The target is a bacterial AhpC/TSA family protein: MLKPQAKVPELTVKTVGGSDWTLSEQSPEHFTFVFFYRGYHCPICRKYLGSIDQHLDELSALGINAVAISSDSEERATRSKEEWRIGNLPIGYGLSIEDARKWGLYVSKSIKPDEPELFSEPGLFIVRPDGELYAASIQTMPFTRPSIEELIAGFKYIIPNNYPGRGEA

The starting binder is a 77-residue minibinder: GNEEDQRYILQEIKNEKEFLKENDDPEKQRAILGEAFMLYYYFKDEFSPEIKAKARRVLREAKRYYEEQERLRRLAQ

Backbone model:
């Protein structure tokens, strides 16, 4: 299990319409928000990623960049970007099941035809520019993910007060 | 959300009903039916009355299909 104040694993994925995205090459002023999501088969993920996309300018103003990553193929991730109308949020794809497990994500087996054989369940990892984990939210369900509005409100306090990452013990 | 978002979710609920019919495993059928209901209850407060009614009809049909499959399995035992 990844712990706050420790370094996260290396992470490189391809993005829809872009090049490789590598976490250690990100240089936000304060944090990278890494949003792992279930994939194209998940209608609730559509709503959540749309919410992140709509708040990207506000996140950027706080010194925070973001990425959404799934174990989907390029084709399915492209469908998500296009059909879900995700304009600016980078959509990473091809997360290996091995990397999903290194990050501590839950992995589910398919129960219906539109699901891939295996896929990662949701997780949010908040990472400092030097690769130190600040916070994580990991779950086994597509709903009750962290509210983008609440994240923004909380980080308006965290950033100027230099509140420490908790859960390190 | 807007009508496009509501129609998208309605279509996903319809898709769950079709996936239910494509699966013979009763445990998977029960899970798929559960997902259809979960999807409805998660989004229902965003639905217009028209979309809500259509979604409820799809759920009734899916539930009736599942119950008939259970009945047929019991007869085959």
């Amino acid at each position: 299990m990844l712990k706050p104040q420790a370094k996260v694993p290396e992470l490189t994925v391809k993005t829809v319409g872009g090049s490789d995205w590598t976490l250690s090459e990100q240089s936000p002023e304060h944090f990278t928000f890494v949003f792992f999501y279930r994939g194209y088969h998940c209608p609730i993920c559509r709503k959540y990623l749309g919410s992140i996309d709509q708040h990207l300018d506000e996140l950027s103003a706080l010194g925070i960049n973001a990425v959404a990553i799934s174990s989907d193929s390029e084709e399915r991730a492209t469908r998500s970007k296009e059909e879900w109308r995700i304009g600016n949020l980078p959509i990473g794809y091809g997360l290996s099941i091995e990397d999903a497990r290194k990050w501590g994500l839950y992995v589910s087996k398919s129960i219906k035809p539109d699901e891939p054989e295996l896929f990662s369940e949701p997780g949010l990892f908040i990472v400092r520019p030097d690769g130190e984990l600040y916070a994580a939210s990991i779950q086994t369900m597509p709903f009750t993910r962290p509210s983008i509005e609440e994240l923004i409100a909380g980080f308006k306090y965290i950033i100027p007060n230099n509140y420490p990452g908790r859960g390190e013990a | 959300g807007n009508e496009e978002d509501q129609r998208y979710i309605l279509q996903e609920i319809k898709n769950e009903k079709e996936f239910l019919k494509e699966n013979d495993d009763p445990e998977k059928q029960r899970a798929i039916l559960g997902e259809a209901f979960m999807l409805y209850y998660y989004f229902k407060d965003e639905f217009s009355p028209e979309i809500k009614a259509k979604a409820r009809r799809v759920l009734r049909e899916a539930k009736r299909y599942y119950e008939e499959q259970e009945r047929l399995r019991r007869l085959a035992q």

The target's site combines helical residues (P43, I44, R46, K47, W84) with loop residues (R38, Y40 to C42, R85, S110 to E115, F143). The binder meets it with its first two helices. All structures and outcomes here are computed predictions, with no measured affinities behind them.

What does E12→H + N23→E do? Binder E12 rests on target P43, near the like charge of target D114, while N23 grazes target I111. Predicted affinity increases, making this the running best. H12 stays on P43 and E23 remains peripheral, so relief of charge repulsion is a plausible reason.

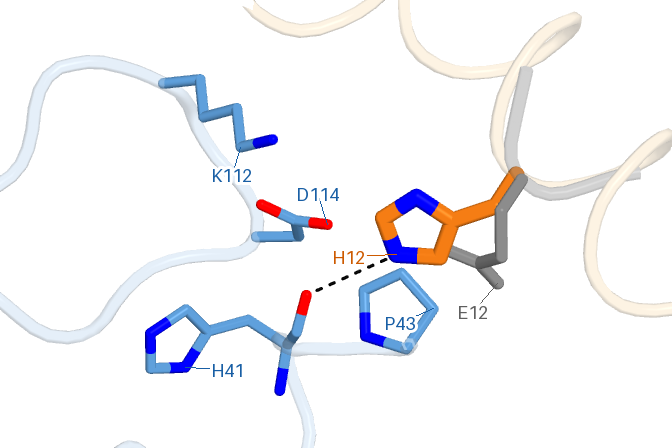
E12→H near target H41, P43, K112 and D114, with the old side chain gray, the new one orange and the target blue. Throughout, dashed lines are the polar contacts of just the one model drawn; some don't hold up in repeat predictions, and the text doesn't count them.

How does D5→G + A31→T fare? Binder D5 forms a salt bridge with target R46, and A31 brushes target I111. The variant ranks lower and is dropped. T31 sits closer against I111, but that apparently cannot repay the bridge lost with glycine.

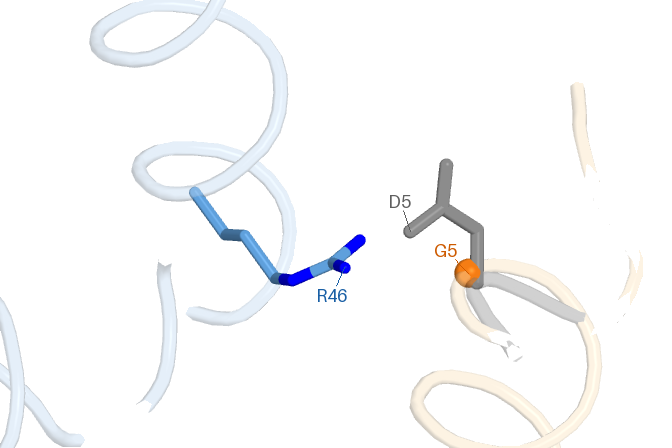
D5→G beside target R46.

What about F19→Y + E46→D? Binder F19 lies across target K112, P113 and D114, and binder E46 pairs with target K47. Predicted affinity is about the same, so the running best stands. Y19 keeps the ring contacts and D46 the salt bridge, which probably explains the tolerance.

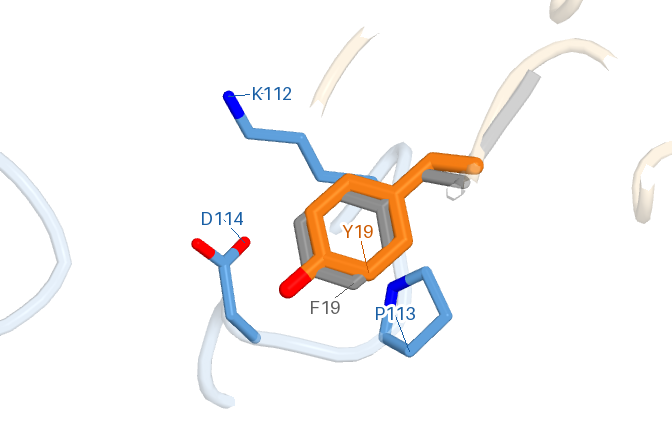
F19→Y with target K112, P113 and D114.

What follows from I9→M + I32→D + M38→S? Binder I9 skims target P43, I32 leans on target K112, and M38 meets target F143. Predicted affinity decreases sharply. The complex cannot be modelled reliably, so the new contacts are unknown and no substitution can be singled out.

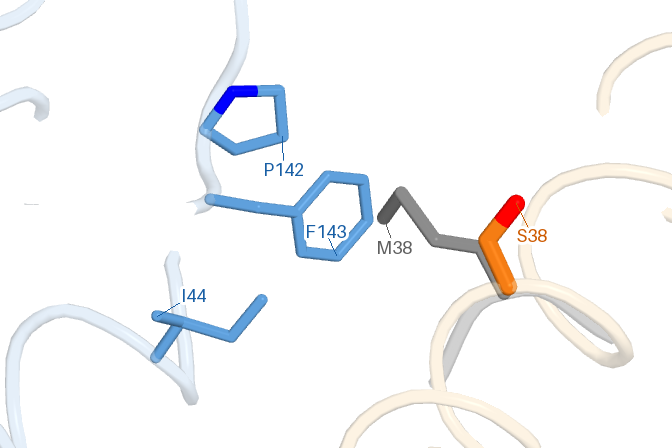
M38→S near target I44, P142 and F143.

How does F19→I + E35→L compare? Binder F19 covers the target's K112 to D114 stretch, and E35 bridges to K112 despite lying near target E115. This is expected to be a much weaker binder. I19 hardly reaches the loop, and L35 touches K112 without pairing with its charge. Both losses may contribute.

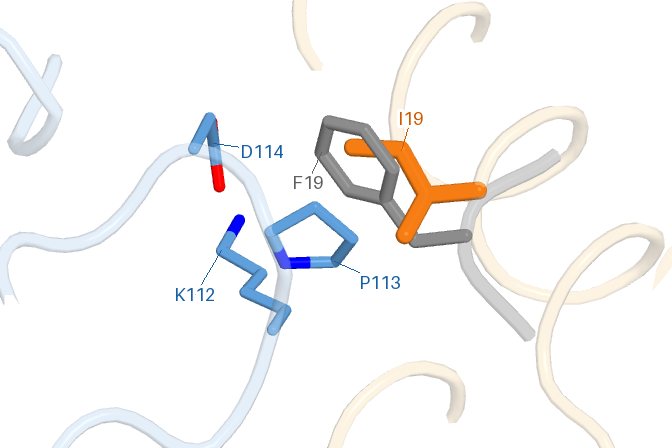
F19→I with target K112, P113 and D114.

What happens with I32→D + F43→Y? Binder I32 supports target K112, and F43 nestles against target I44 and K47. The variant ranks far lower. Y43 retains those contacts and adds a hydrogen bond to the backbone of target P43, while D32 only grazes target I111 and K112. Lost nonpolar contact at position 32 is the likelier cause: an acid near a lysine does not guarantee a salt bridge.

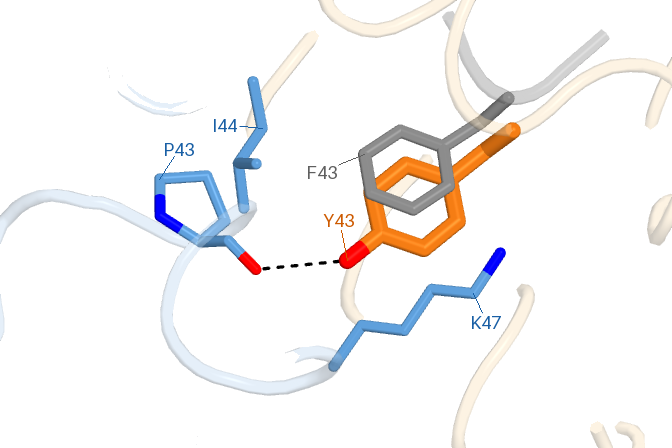
F43→Y with target P43, I44 and K47.

Where does E16→D + M38→G lead? Binder E16 both lies along target K112 and pairs with its charge, while M38 touches target F143. Predicted affinity is higher, and both substitutions carry forward. D16 keeps the bridge, and G38 nearly loses F143. The contacts do not explain the gain, though shorter side chains might ease the fit.

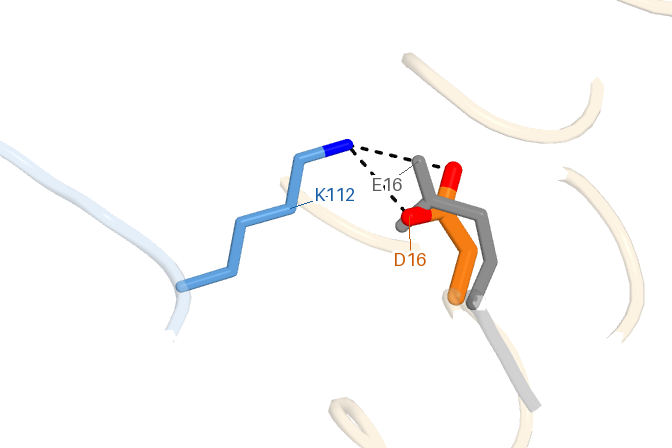
E16→D beside target K112.

What is the effect of G34→A + F47→L + K54→E? None of these binder residues contacts the target consistently. The combination is expected to help and becomes the running best. The new residues also stay clear, but binder F43 now reaches target P43. The benefit may be indirect, perhaps because alanine favors a helix more than glycine does.

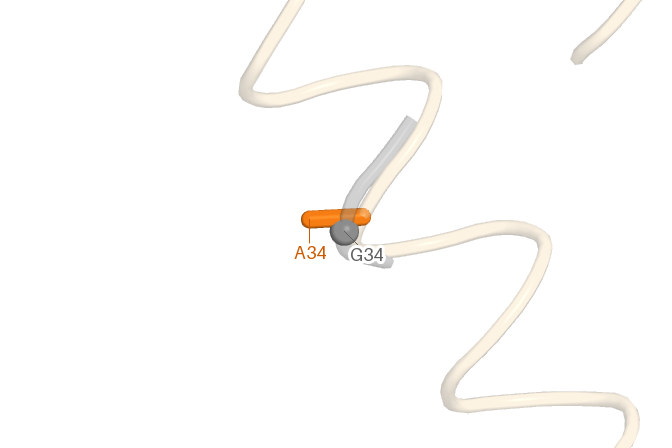
G34→A, with no target residue close enough to be drawn.

How does E4→N + Y42→D perform? Binder E4 pairs with target R85, and Y42 rests against target I44 and F143. Predicted affinity is far lower. N4 disengages, D42 retains only F143, and binder F43 loses target P43. Giving up a salt bridge while putting charge against a hydrophobic patch probably accounts for the fall.

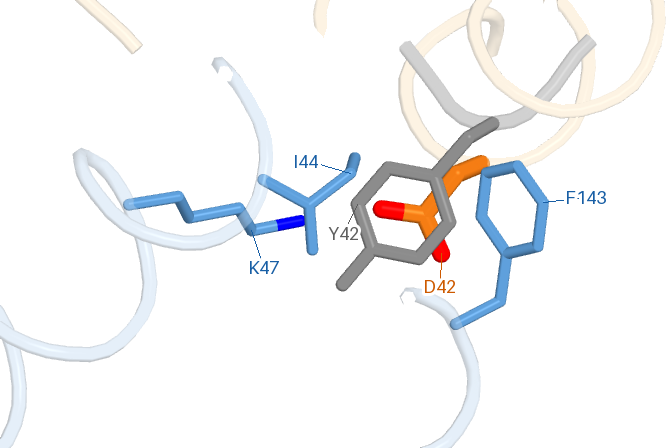
Y42→D near target I44, K47 and F143.

What comes of A31→K + I32→T + F43→L? Binder A31 is at the edge of target I111, I32 meets target K112, and F43 spans target P43, I44 and K47. The set is expected to hurt badly. K31 gains contact with I111 and T32 stays on K112, but L43 keeps only K47. Losing the ring's reach is a likely contributor.

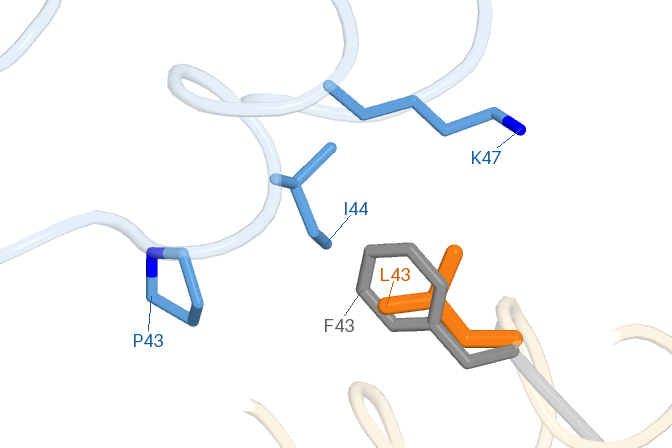
F43→L with target P43, I44 and K47.

And H12→Q + E35→D? Binder H12 sits on target P43, while E35 now touches target I111 as well as bridging to K112 near E115. Predicted affinity is essentially unchanged, and neither substitution is kept. Q12 holds P43, and D35 keeps the bridge while leaving I111 and E115. Binder A31 closes in on I111, so gains and losses may balance.

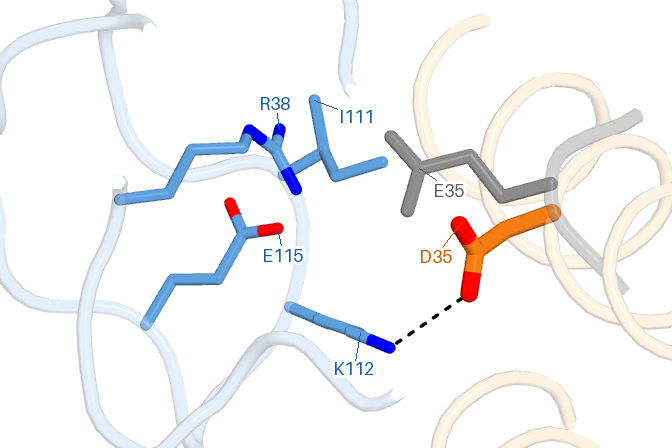
E35→D near target R38, I111, K112 and E115.

What does F19→L + I32→L bring? Both original binder residues touch target K112, and F19 extends to P113 and D114. Predicted affinity decreases steeply. Both leucines still meet K112, but L19 misses D114, and binder F43 slips off target P43. Shape seems to matter here beyond hydrophobicity alone.

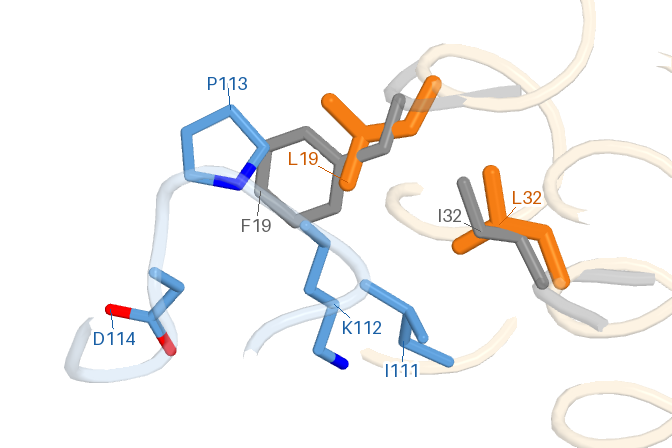
F19→L + I32→L with target I111, K112, P113 and D114.

How does E4→M + D5→T turn out? These binder acids pair with target R85 and R46, respectively. The variant ranks lower. M4 scarcely meets R85, while T5 lies against R46 and hydrogen-bonds to it. Neutral contacts appear not to replace the charge pairs.

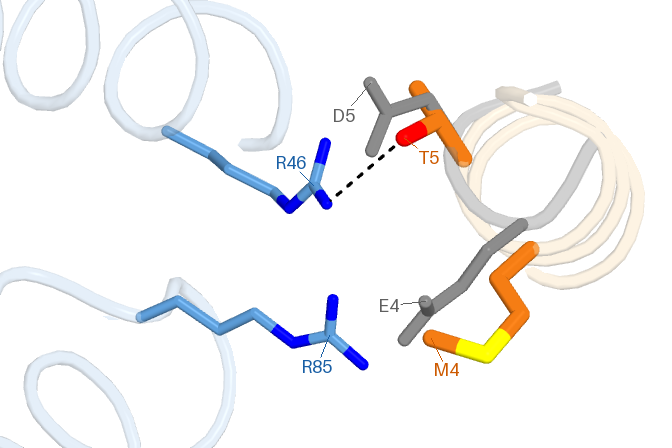
E4→M + D5→T with target R46 and R85.

What results from K28→H + G38→E? Binder K28 lightly touches target S110 and I111, and G38 just reaches target F143. The variant is expected to bind much more weakly. H28 settles against I111 and E38 against F143, yet binder F43 loses target P43. A carboxylate beside the hydrophobic F143 may be costly, although histidine could share the blame.

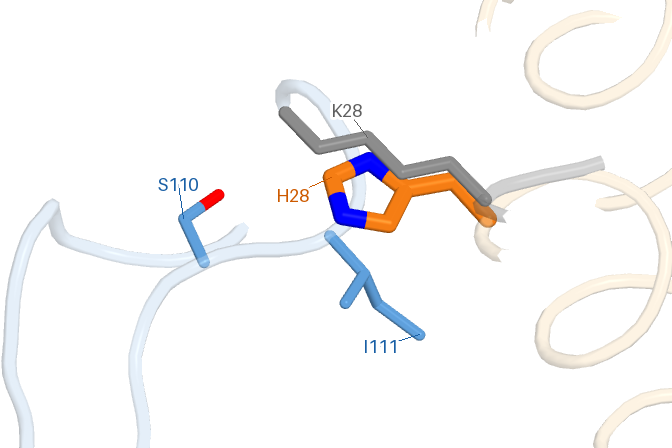
K28→H near target S110 and I111.

Where does E4→D + Y8→S + Y42→L rank? Binder E4 bridges to target R85, Y8 covers target P43 and R46, and Y42 joins target I44 and F143. It ranks far below the running best. D4 preserves the bridge, but S8 loses P43, L42 loses F143, and binder F43 also leaves P43. Removing the aromatic rings is the probable cause.

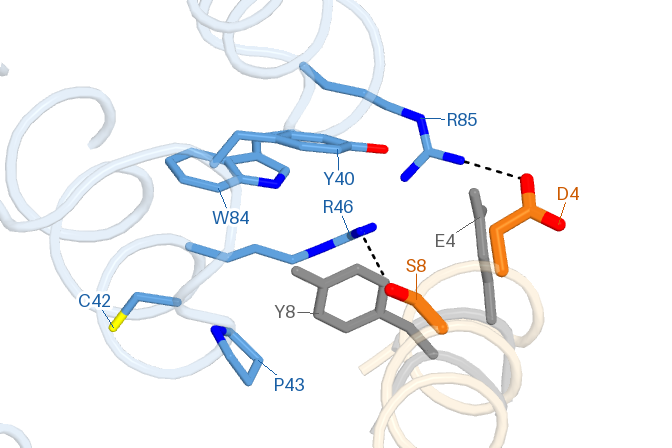
E4→D + Y8→S near target Y40, P43, R46, W84 and R85.

What about D16→Y + I32→D + E46→W? Binder D16 and E46 pair with target K112 and K47, respectively, and I32 flanks K112. Predicted affinity is much lower. No dependable binding arrangement emerges, so any explanation is tentative, but the variant removes both lysine-pairing acids along with the isoleucine.

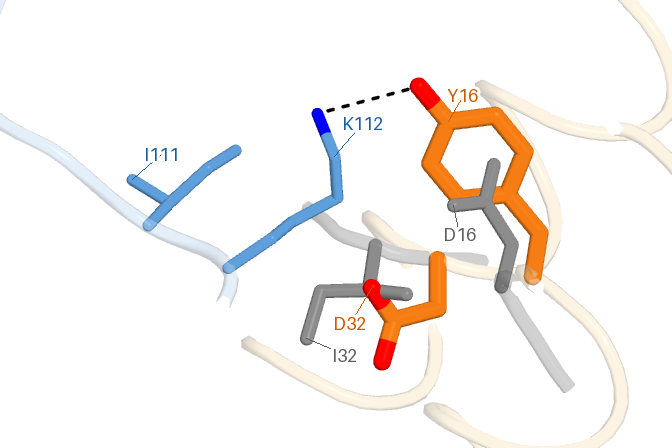
D16→Y + I32→D near target I111 and K112.

How does D5→E + E23→K fare? Binder D5 pairs with target R46, and E23 is marginally in touch with target I111. Predicted affinity decreases. E5 loses the bridge despite keeping its charge, K23 grazes target I111 and K112, and binder Y42 gains target K47. Aspartate's length may suit R46 better, and a lysine near K112 may add repulsion.

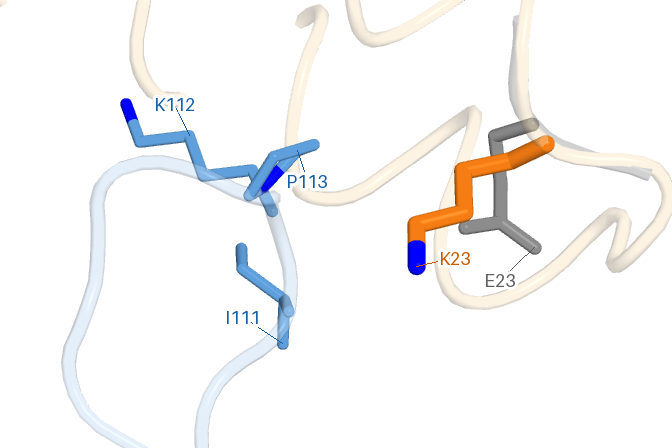
E23→K near target I111, K112 and P113.

The best design overall carries E12→H + E16→D + N23→E + G34→A + M38→G + F47→L + K54→E. It ranks far higher than the start, with a confidently predicted interface: GNEEDQRYILQHIKNDKEFLKEEDDPEKQRAILAEAFGLYYYFKDELSPEIKAEARRVLREAKRYYEEQERLRRLAQ

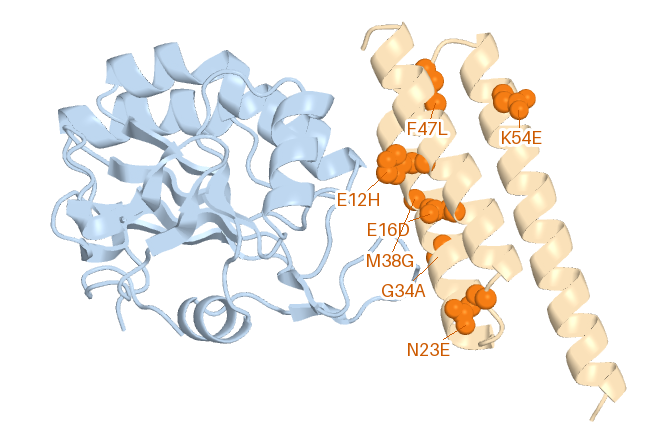
The final complex, with the target pale blue, the binder pale orange and side chains that differ from the start as orange spheres.

For this target, the predictions favor nonpolar contact bordered by well-placed acids, though no substitution was tried alone. Binder Y8, Y42 and F43 supply aromatic rings that, with L39, cover target P43, I44 and F143. The target's K112 loop favors a ring at binder position 19, either phenylalanine or tyrosine, and isoleucine at 32, since every variant replacing it ranks far lower.

Binder acids at 4, 5, 16, 35 and 46 meet target R85, R46, K112, K112 and K47, respectively. Aspartate is favored at 5 and appears acceptable at 16, 35 and 46. Histidine or glutamine suits binder position 12 near target D114, and glycine is accommodated at 38. The predictions argue against shrinking the aromatic residues, neutralizing the salt bridges, or placing acids at binder positions 32, 38 and 42.